The target is a bacterial arsenate reductase, an enzyme that converts arsenate to arsenite. The site is a patch of loops, helices and strands, with both hydrophobic and charged side chains.

Target sequence: MPKKTIYFLCTGNSCRSQMAEGWAKELLGEDWNVHSAGIEAHGLNPGAVEAMKEAGLDISGQTSDKIDPSLLDRADLVVTLCGDAADRCPVTPPHVRREHWGFDDPAKAQGTEAEKRAVFRRVRDEIGERIRRFAATGE

The starting design is a helical minibinder of 88 residues: SLREVYERLLEKLKEKYPNDPMYWLYVWMLRALYYDFLERLEEEGGEDDEELSEEEKRRFEELFEEYLREFREWYRRERRRRRRRRRR

Modelled complex:
């Protein structure tokens, strides 16, 4: 069977969707083509790169991209990572499977450098755990 | 209020694109931008959106319309490119 496509979306494609791409390539890459994008392309955030490196994953080669309509049109699963935590699936065509996995934006963390890094690590780990659950259950 | 602008734009999307297969994405874009603006209000010490100037509310609307316009132009170009490739 051809590999399915999962597409992670966020506003800027700098932190959450980049970390999700990195985790998903590691955990789902045998069965899924993995991509990410944003409404804008704000560049790969160095804090996300560092946090993922601490977890053993090198995302430094990933690119920050705007949403590609061809990928969106052929994706089997689209996952939104930002926006309202109560965001439910809006009324949409039934052929597009969509899910919302909401996470804090670590780029907006306040405090000392150590406190900001701690938020990056927490969000990194929350995203990784969510993807591990998806890999194990399909949900 | 910013919420009133958001709700008006949401209704505009329902009126303009009710059968567009990308309608869900337009709604998602609008919500994402709205919550980003709300967070900016909290950072500036505001506790509610009644204090936004008319200029700030207009900027929110203009940014959303710009993002929507850019995506729809891109989407139309990509669909034309796919049709040309299929004809070959």
């Amino acid at each position: 069977m051809p590999k399915k496509t999962i597409y992670f979306l966020c506003t800027g494609n700098s932190c959450r969707s980049q970390m999700a791409e990195g985790w998903a390539k590691e955990l789902l890459g045998e069965d899924w083509n993995v991509h990410s994008a944003g409404i804008e392309a704000h560049g790969l955030n160095p804090g996300a790169v560092e946090a993922m490196k601490e977890a053993g994953l090198d995302i430094s080669g990933q690119t920050s991209d705007k949403i590609d309509p061809s990928l969106l049109d052929r994706a089997d699963l689209v996952v939104t990572l930002c926006g309202d935590a109560a965001d439910r699936c809006p009324v949409t065509p039934p052929h597009v499977r969509r899910e919302h996995w909401g996470f804090d934006d670590p780029a907006k963390a306040q405090g000392t450098e150590a406190e900001k890094r701690a938020v990056f690590r927490r969000v990194r780990d929350e995203i990784g755990e969510r993807i591990r659950r998806f890999a194990a259950t399909g949900e | 209020s910013l919420r009133e602008v958001y709700e008006r734009l949401l209704e505009k999307l329902k009126e303009k694109y009710p059968n567009d297969p990308m309608y869900w994405l337009y709604v998602w874009m609008l919500r994402a931008l709205y919550y980003d603006f709300l967070e900016r209000l909290e950072e500036e010490g505001g506790e509610d959106d009644e204090e936004l100037s008319e200029e700030e509310k207009r900027r929110f609307e203009e940014l959303f319309e710009e993002y929507l316009r850019e995506f729809r132009e891109w989407y139309r170009r990509e669909r034309r490119r796919r049709r040309r490739r299929r004809r070959r």

All structures and binding effects here are computed, not measured. Each variant is compared with the parent sequence, the best design up to that point.

The first variant combines W28K, R31Q, W74V and E78S. Binder W28 lies against target L9, C10, I39, T80 and C82, R31 pairs with target D87, W74 rests on target P69, and E78 grazes target S70. The predicted hold is looser, with no reliable pose. A charged lysine in tryptophan's largely nonpolar site is a plausible cause, though it is not tested alone.

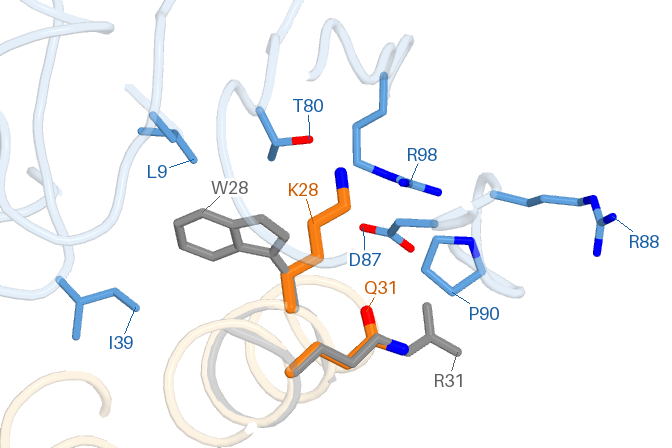
W28K and R31Q overlaid on the parent pose near target L9, I39, T80 and D87, with old side chains gray, new ones orange and target residues blue. Dashes in these pictures mark polar contacts in a single prediction; the text goes by what most predictions agree on, which may be fewer bonds.

M22Y changes a binder loop residue that touches target L72. Once it is made, the modelled interaction is strengthened. Tyrosine keeps L72 and adds packing and a hydrogen bond with target D73, so its ring seems to suit this half-greasy, half-polar edge. M22Y joins the parent sequence.

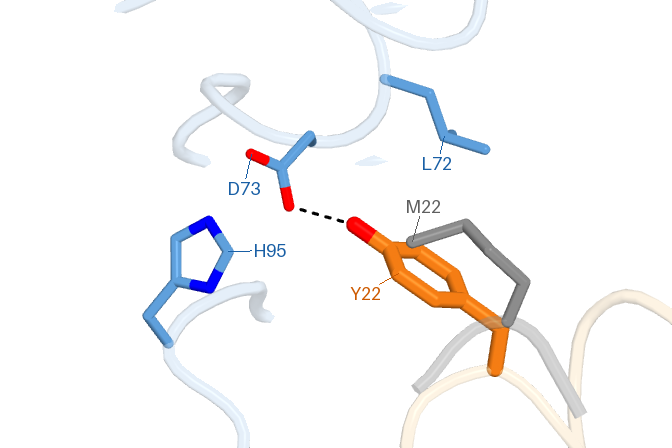
M22Y beside target L72, D73 and H95.

Next come L25T, R31V, Y67R and R82H. Binder L25 touches target L72, R31 now skims target D84 and A86, Y67 contacts target I39 and E40, and R82 pairs with target D73. Predicted binding trails the parent's by far, and no dependable pose emerges. Lost packing or the lost charge pair could be responsible.

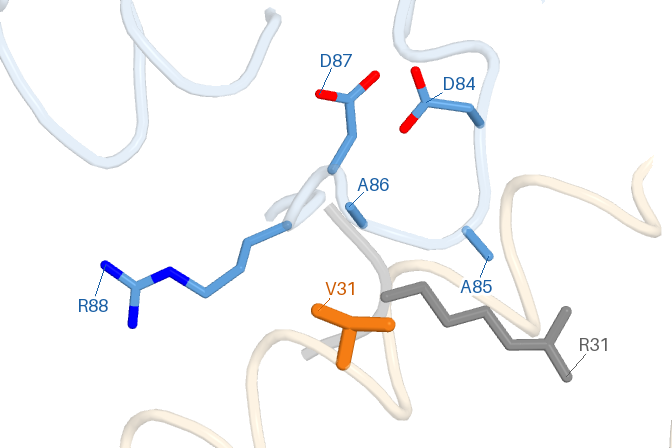
R31V near target D84, A86 and R88.

R31Y alone replaces that lightly engaged arginine in the binder's second helix. The computed hold is looser. The tyrosine lies against target D84, A85 and R88 and makes backbone hydrogen bonds, so the contacts do not explain the decline.

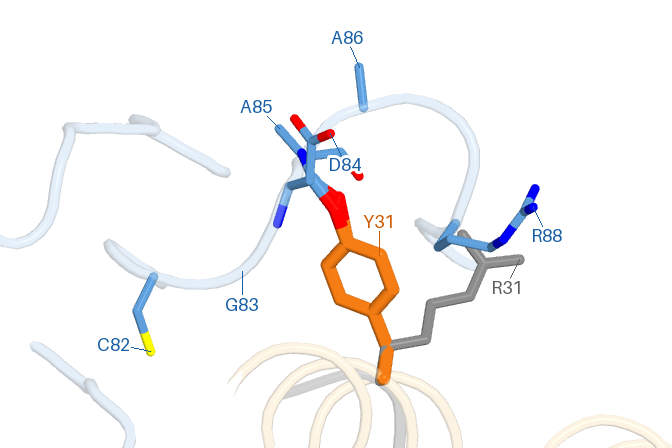
R31Y near target D84, A85 and R88.

Another variant carries L33V, E43W, F71Y and R82H. The original residues meet the target at I39, K108, the P69 and L72 pair, and D73, respectively. The predicted interaction is badly undermined. Binder V33 loses I39, Y71 moves to target I67, W43 moves to target Q110, and H82 forms no salt bridge. Any of these changes may contribute.

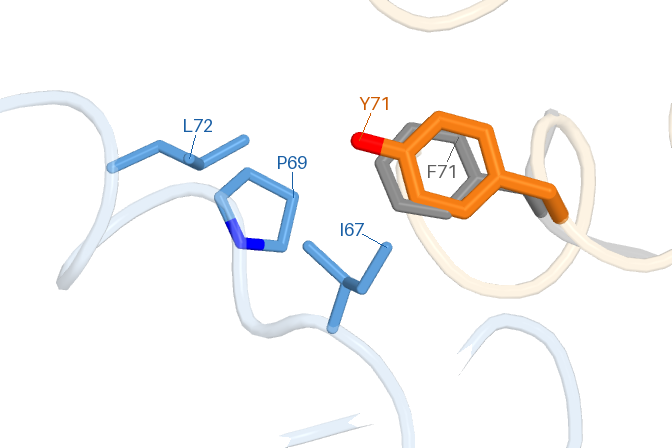
F71Y near target I67, P69 and L72, with the old binder overlaid on the new pose.

R31Y returns with A32E, at an alanine that brushes target T11, I39, C82 and G83. Modelled binding falls far behind the parent's. Binder E32 hydrogen-bonds to T11 and presses on I39 and C82. Since R31Y alone costs less, glutamate probably adds a penalty by crowding a charge into a tight space.

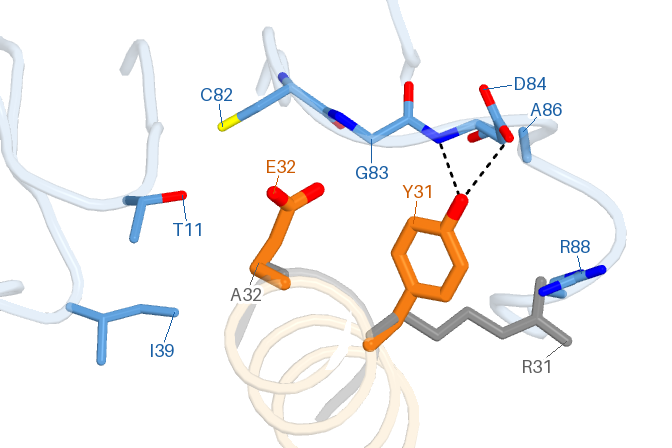
R31Y and A32E near target T11, I39, C82 and R88.

L33D and F71V alter the binder leucine on target I39 and the phenylalanine on target P69 and L72. The expected hold is much looser, and the pose is uncertain. Both substitutions remove hydrophobic surface, which likely matters at these nonpolar contacts.

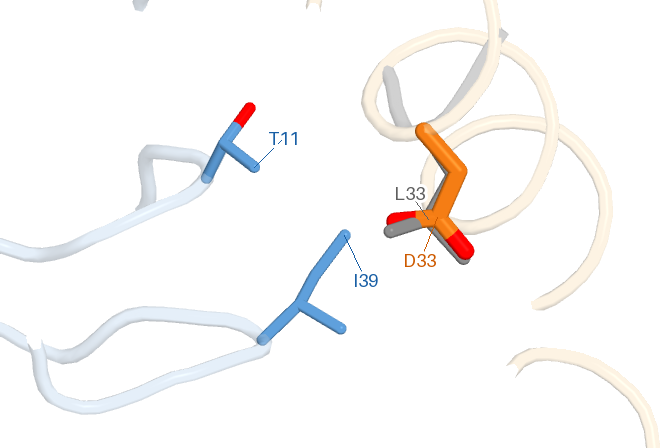
L33D overlaid on the parent pose near target T11 and I39.

Y22R replaces the tyrosine on target L72 and D73. With it, the predicted interaction weakens. Arginine keeps L72 and forms a salt bridge with D73, but the pose shifts and binder L33 leaves target I39. A ring may seat this loop better than a flexible chain does.

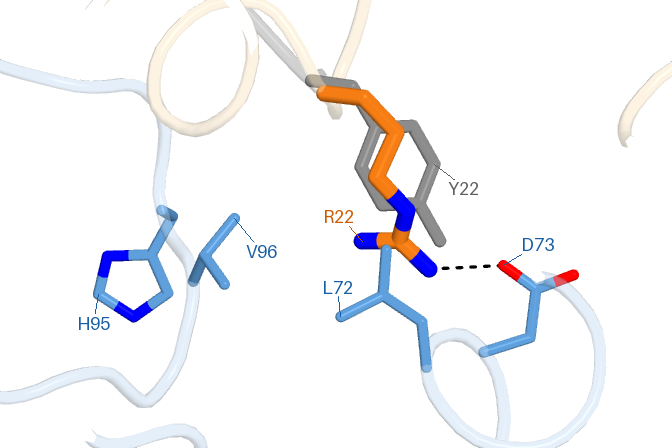
Y22R beside target L72, D73 and H95.

The next set is E39A, E43Q, Y67I and F71L. Binder E39 sits near the like-charged target D105, E43 touches target K108, Y67 meets target I39 and E40, and F71 covers target P69 and L72. Computed binding lags far behind the parent's, without a trustworthy pose. F71 is again among the substituted residues, which is suggestive but not conclusive.

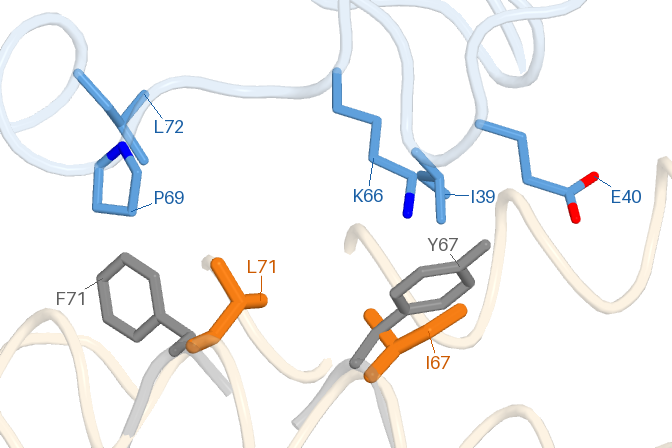
Y67I and F71L overlaid on the parent pose near target I39, E40, P69 and L72.

L33A on its own trims the leucine that rests on target I39. The predicted hold is far looser, and no convincing pose remains. This isolates position 33: leucine's hydrophobic reach appears necessary, consistent with the valine and aspartate variants.

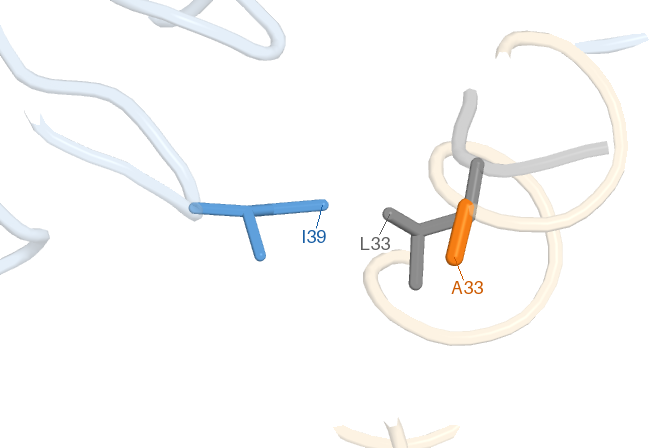
L33A beside target I39.

P21R, R31S, E39D and L63R arrive together. Binder P21 has no lasting target contact, R31 skims target D84 and A86, E39 is near target D105, and L63 grazes target E40. The modelled interaction is strengthened. New salt bridges join binder R21 to target D73, binder D39 to target K108 and binder R63 to target E40, while binder S31 touches target A85. Matching charges around the rim probably helps, though no single substitution can take credit. All four enter the parent sequence.

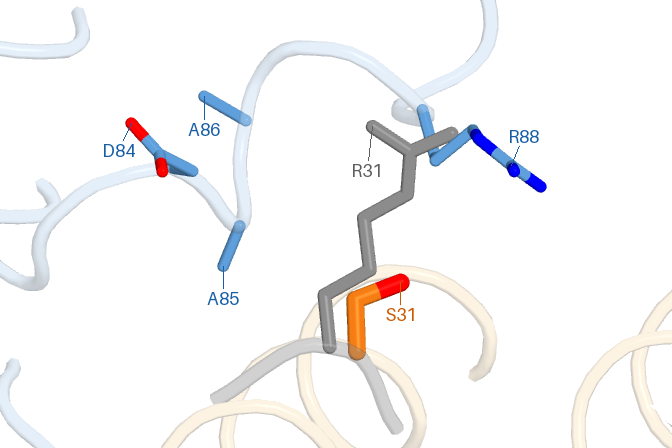
R31S near target D84, A85, A86 and R88.

E7R, R21K, Y23W and M29Q follow. Binder E7 pairs with target R88, R21 engages target D73 and H95, Y23 touches target P90, and M29 touches target I39. Predicted binding is far below the parent's, and the pose is unresolved. Reversing a paired charge and putting a polar group against I39 are both possible causes.

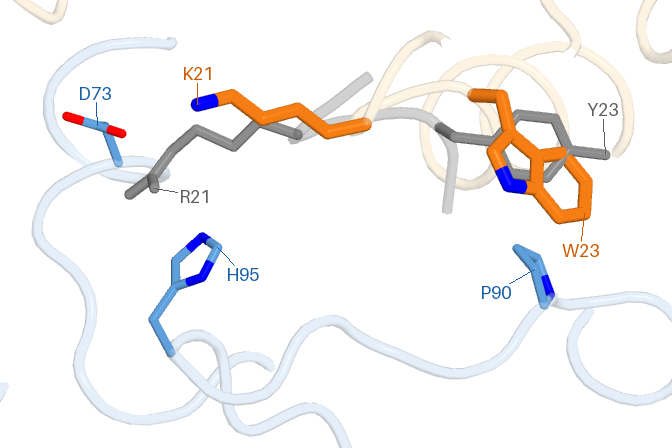
R21K and Y23W overlaid on the parent pose near target D73, P90 and H95.

M29L changes only the methionine on target I39. The computed hold is much looser. Leucine still touches I39, and the one contact lost is between binder W74 and target D73, which hardly explains so large a drop. Perhaps unbranched methionine fits where branched leucine cannot.

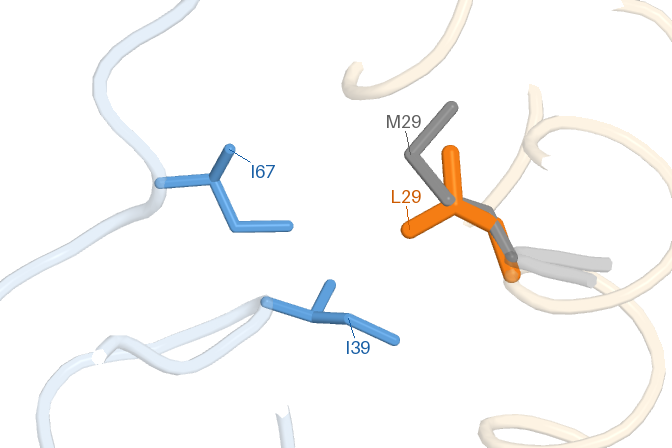
M29L beside target I39 and I67.

Y67A and W74A remove two rings from the binder's third helix, one on target I39 and E40, the other on target P69, S70 and D73. Once they are made, the predicted interaction is stronger. Binder A74 still touches P69, R63 now packs against E40, and D36 gains a backbone hydrogen bond to target K108. Less bulk may let the helices settle differently. Both substitutions are carried forward.

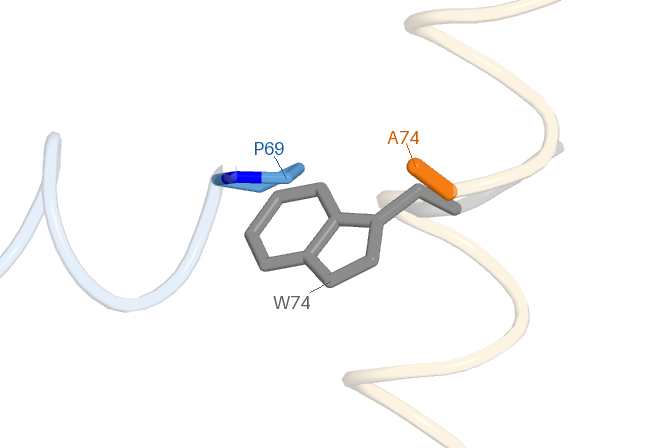
W74A beside target P69, with the old binder overlaid on the new pose.

Y22F, S31E, L41A and E78Y come next. Binder Y22 contacts target L72 and D73, S31 grazes target A85, L41 has no steady target partner, and E78 touches target S70. Modelled binding resembles the parent's, so the parent sequence stays. Binder F22 keeps L72, E31 meets target D84, and Y78 hydrogen-bonds to D73. The ring at 22 may matter more than its hydroxyl, unless the other substitutions compensate.

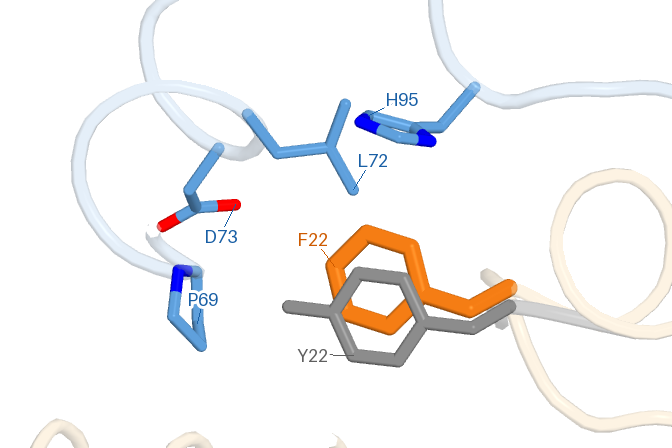
Y22F near target L72, D73 and H95.

S31E alone replaces the serine beside target A85. The predicted hold is neither tighter nor looser, and serine is retained. Glutamate forms a salt bridge with target R88 but also sits against the acidic target D84, so the effects may cancel.

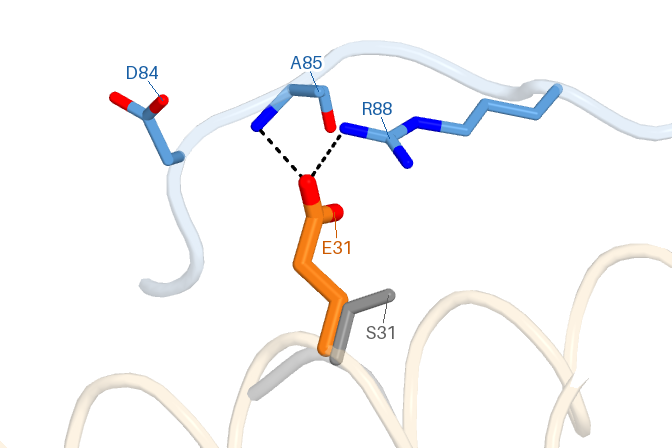
S31E near target D84, A85 and R88.

R21K, L25G, Y35F and Y75W make up another variant. Binder R21 pairs with target D73, L25 brushes target L9, I67 and L72, Y35 touches target A85 and hydrogen-bonds to target R88, and Y75 rests on target P69. The expected interaction is greatly weakened. Binder K21 keeps the salt bridge and W75 keeps P69, but F35 loses the hydrogen bond and G25 loses contact. Glycine may also destabilize the helix, though the causes cannot be separated.

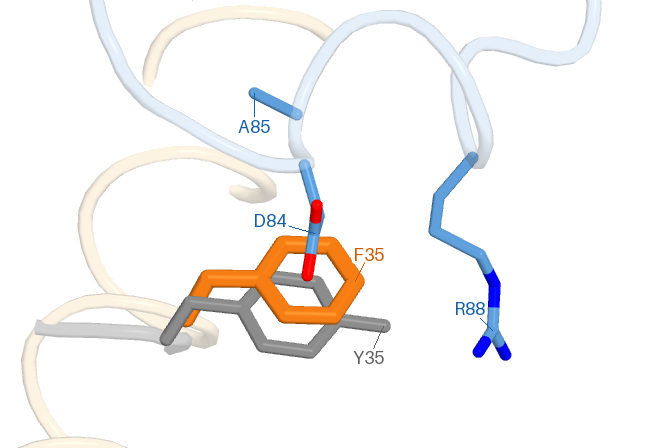
Y35F near target D84, A85 and R88.

The best design carries P21R, M22Y, R31S, E39D, L63R, Y67A and W74A. It is predicted to bind far better than the starting design, with a confidently modelled interface.

Final sequence: SLREVYERLLEKLKEKYPNDRYYWLYVWMLSALYYDFLDRLEEEGGEDDEELSEEEKRRFEERFEEALREFREAYRRERRRRRRRRRR

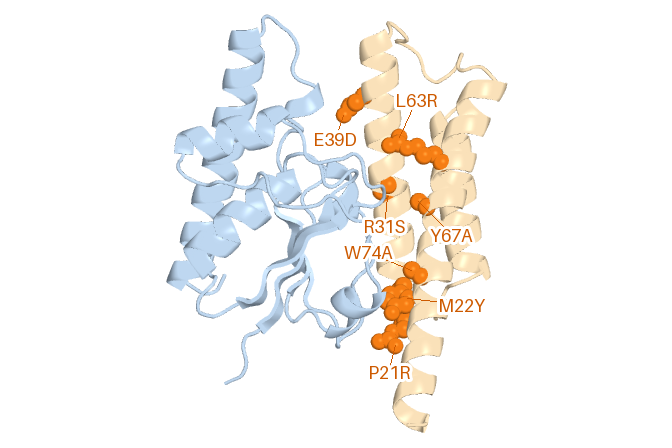
The final complex, with the target pale blue, the binder pale orange and the side chains that differ from the start as orange spheres.

For this target, the predictions favor a well-fitted hydrophobic center. Binder W28 lies against target L9, C10, I39 and T80, and binder W24 against target L72, P93 and V96, though neither is tested alone. The clearest requirements are around target I39, where the binder needs methionine at 29 and leucine at 33. Target L72 suits an aromatic ring at binder position 22, and every variant that replaces its other partner, binder F71, fares poorly, always alongside other substitutions.

At the rim, the predictions favor complementary charge: binder arginines at 21 and 82 for target D73, arginine at 63 for target E40, and aspartates at 36 and 39 for target K108. Small residues serve well at binder positions 31, 32, 67 and 74. Avoid tyrosine at 31, glutamate at 32, arginine at 22 and even conservative swaps beside target I39. An extra hydrogen bond or salt bridge does not by itself guarantee better predicted binding.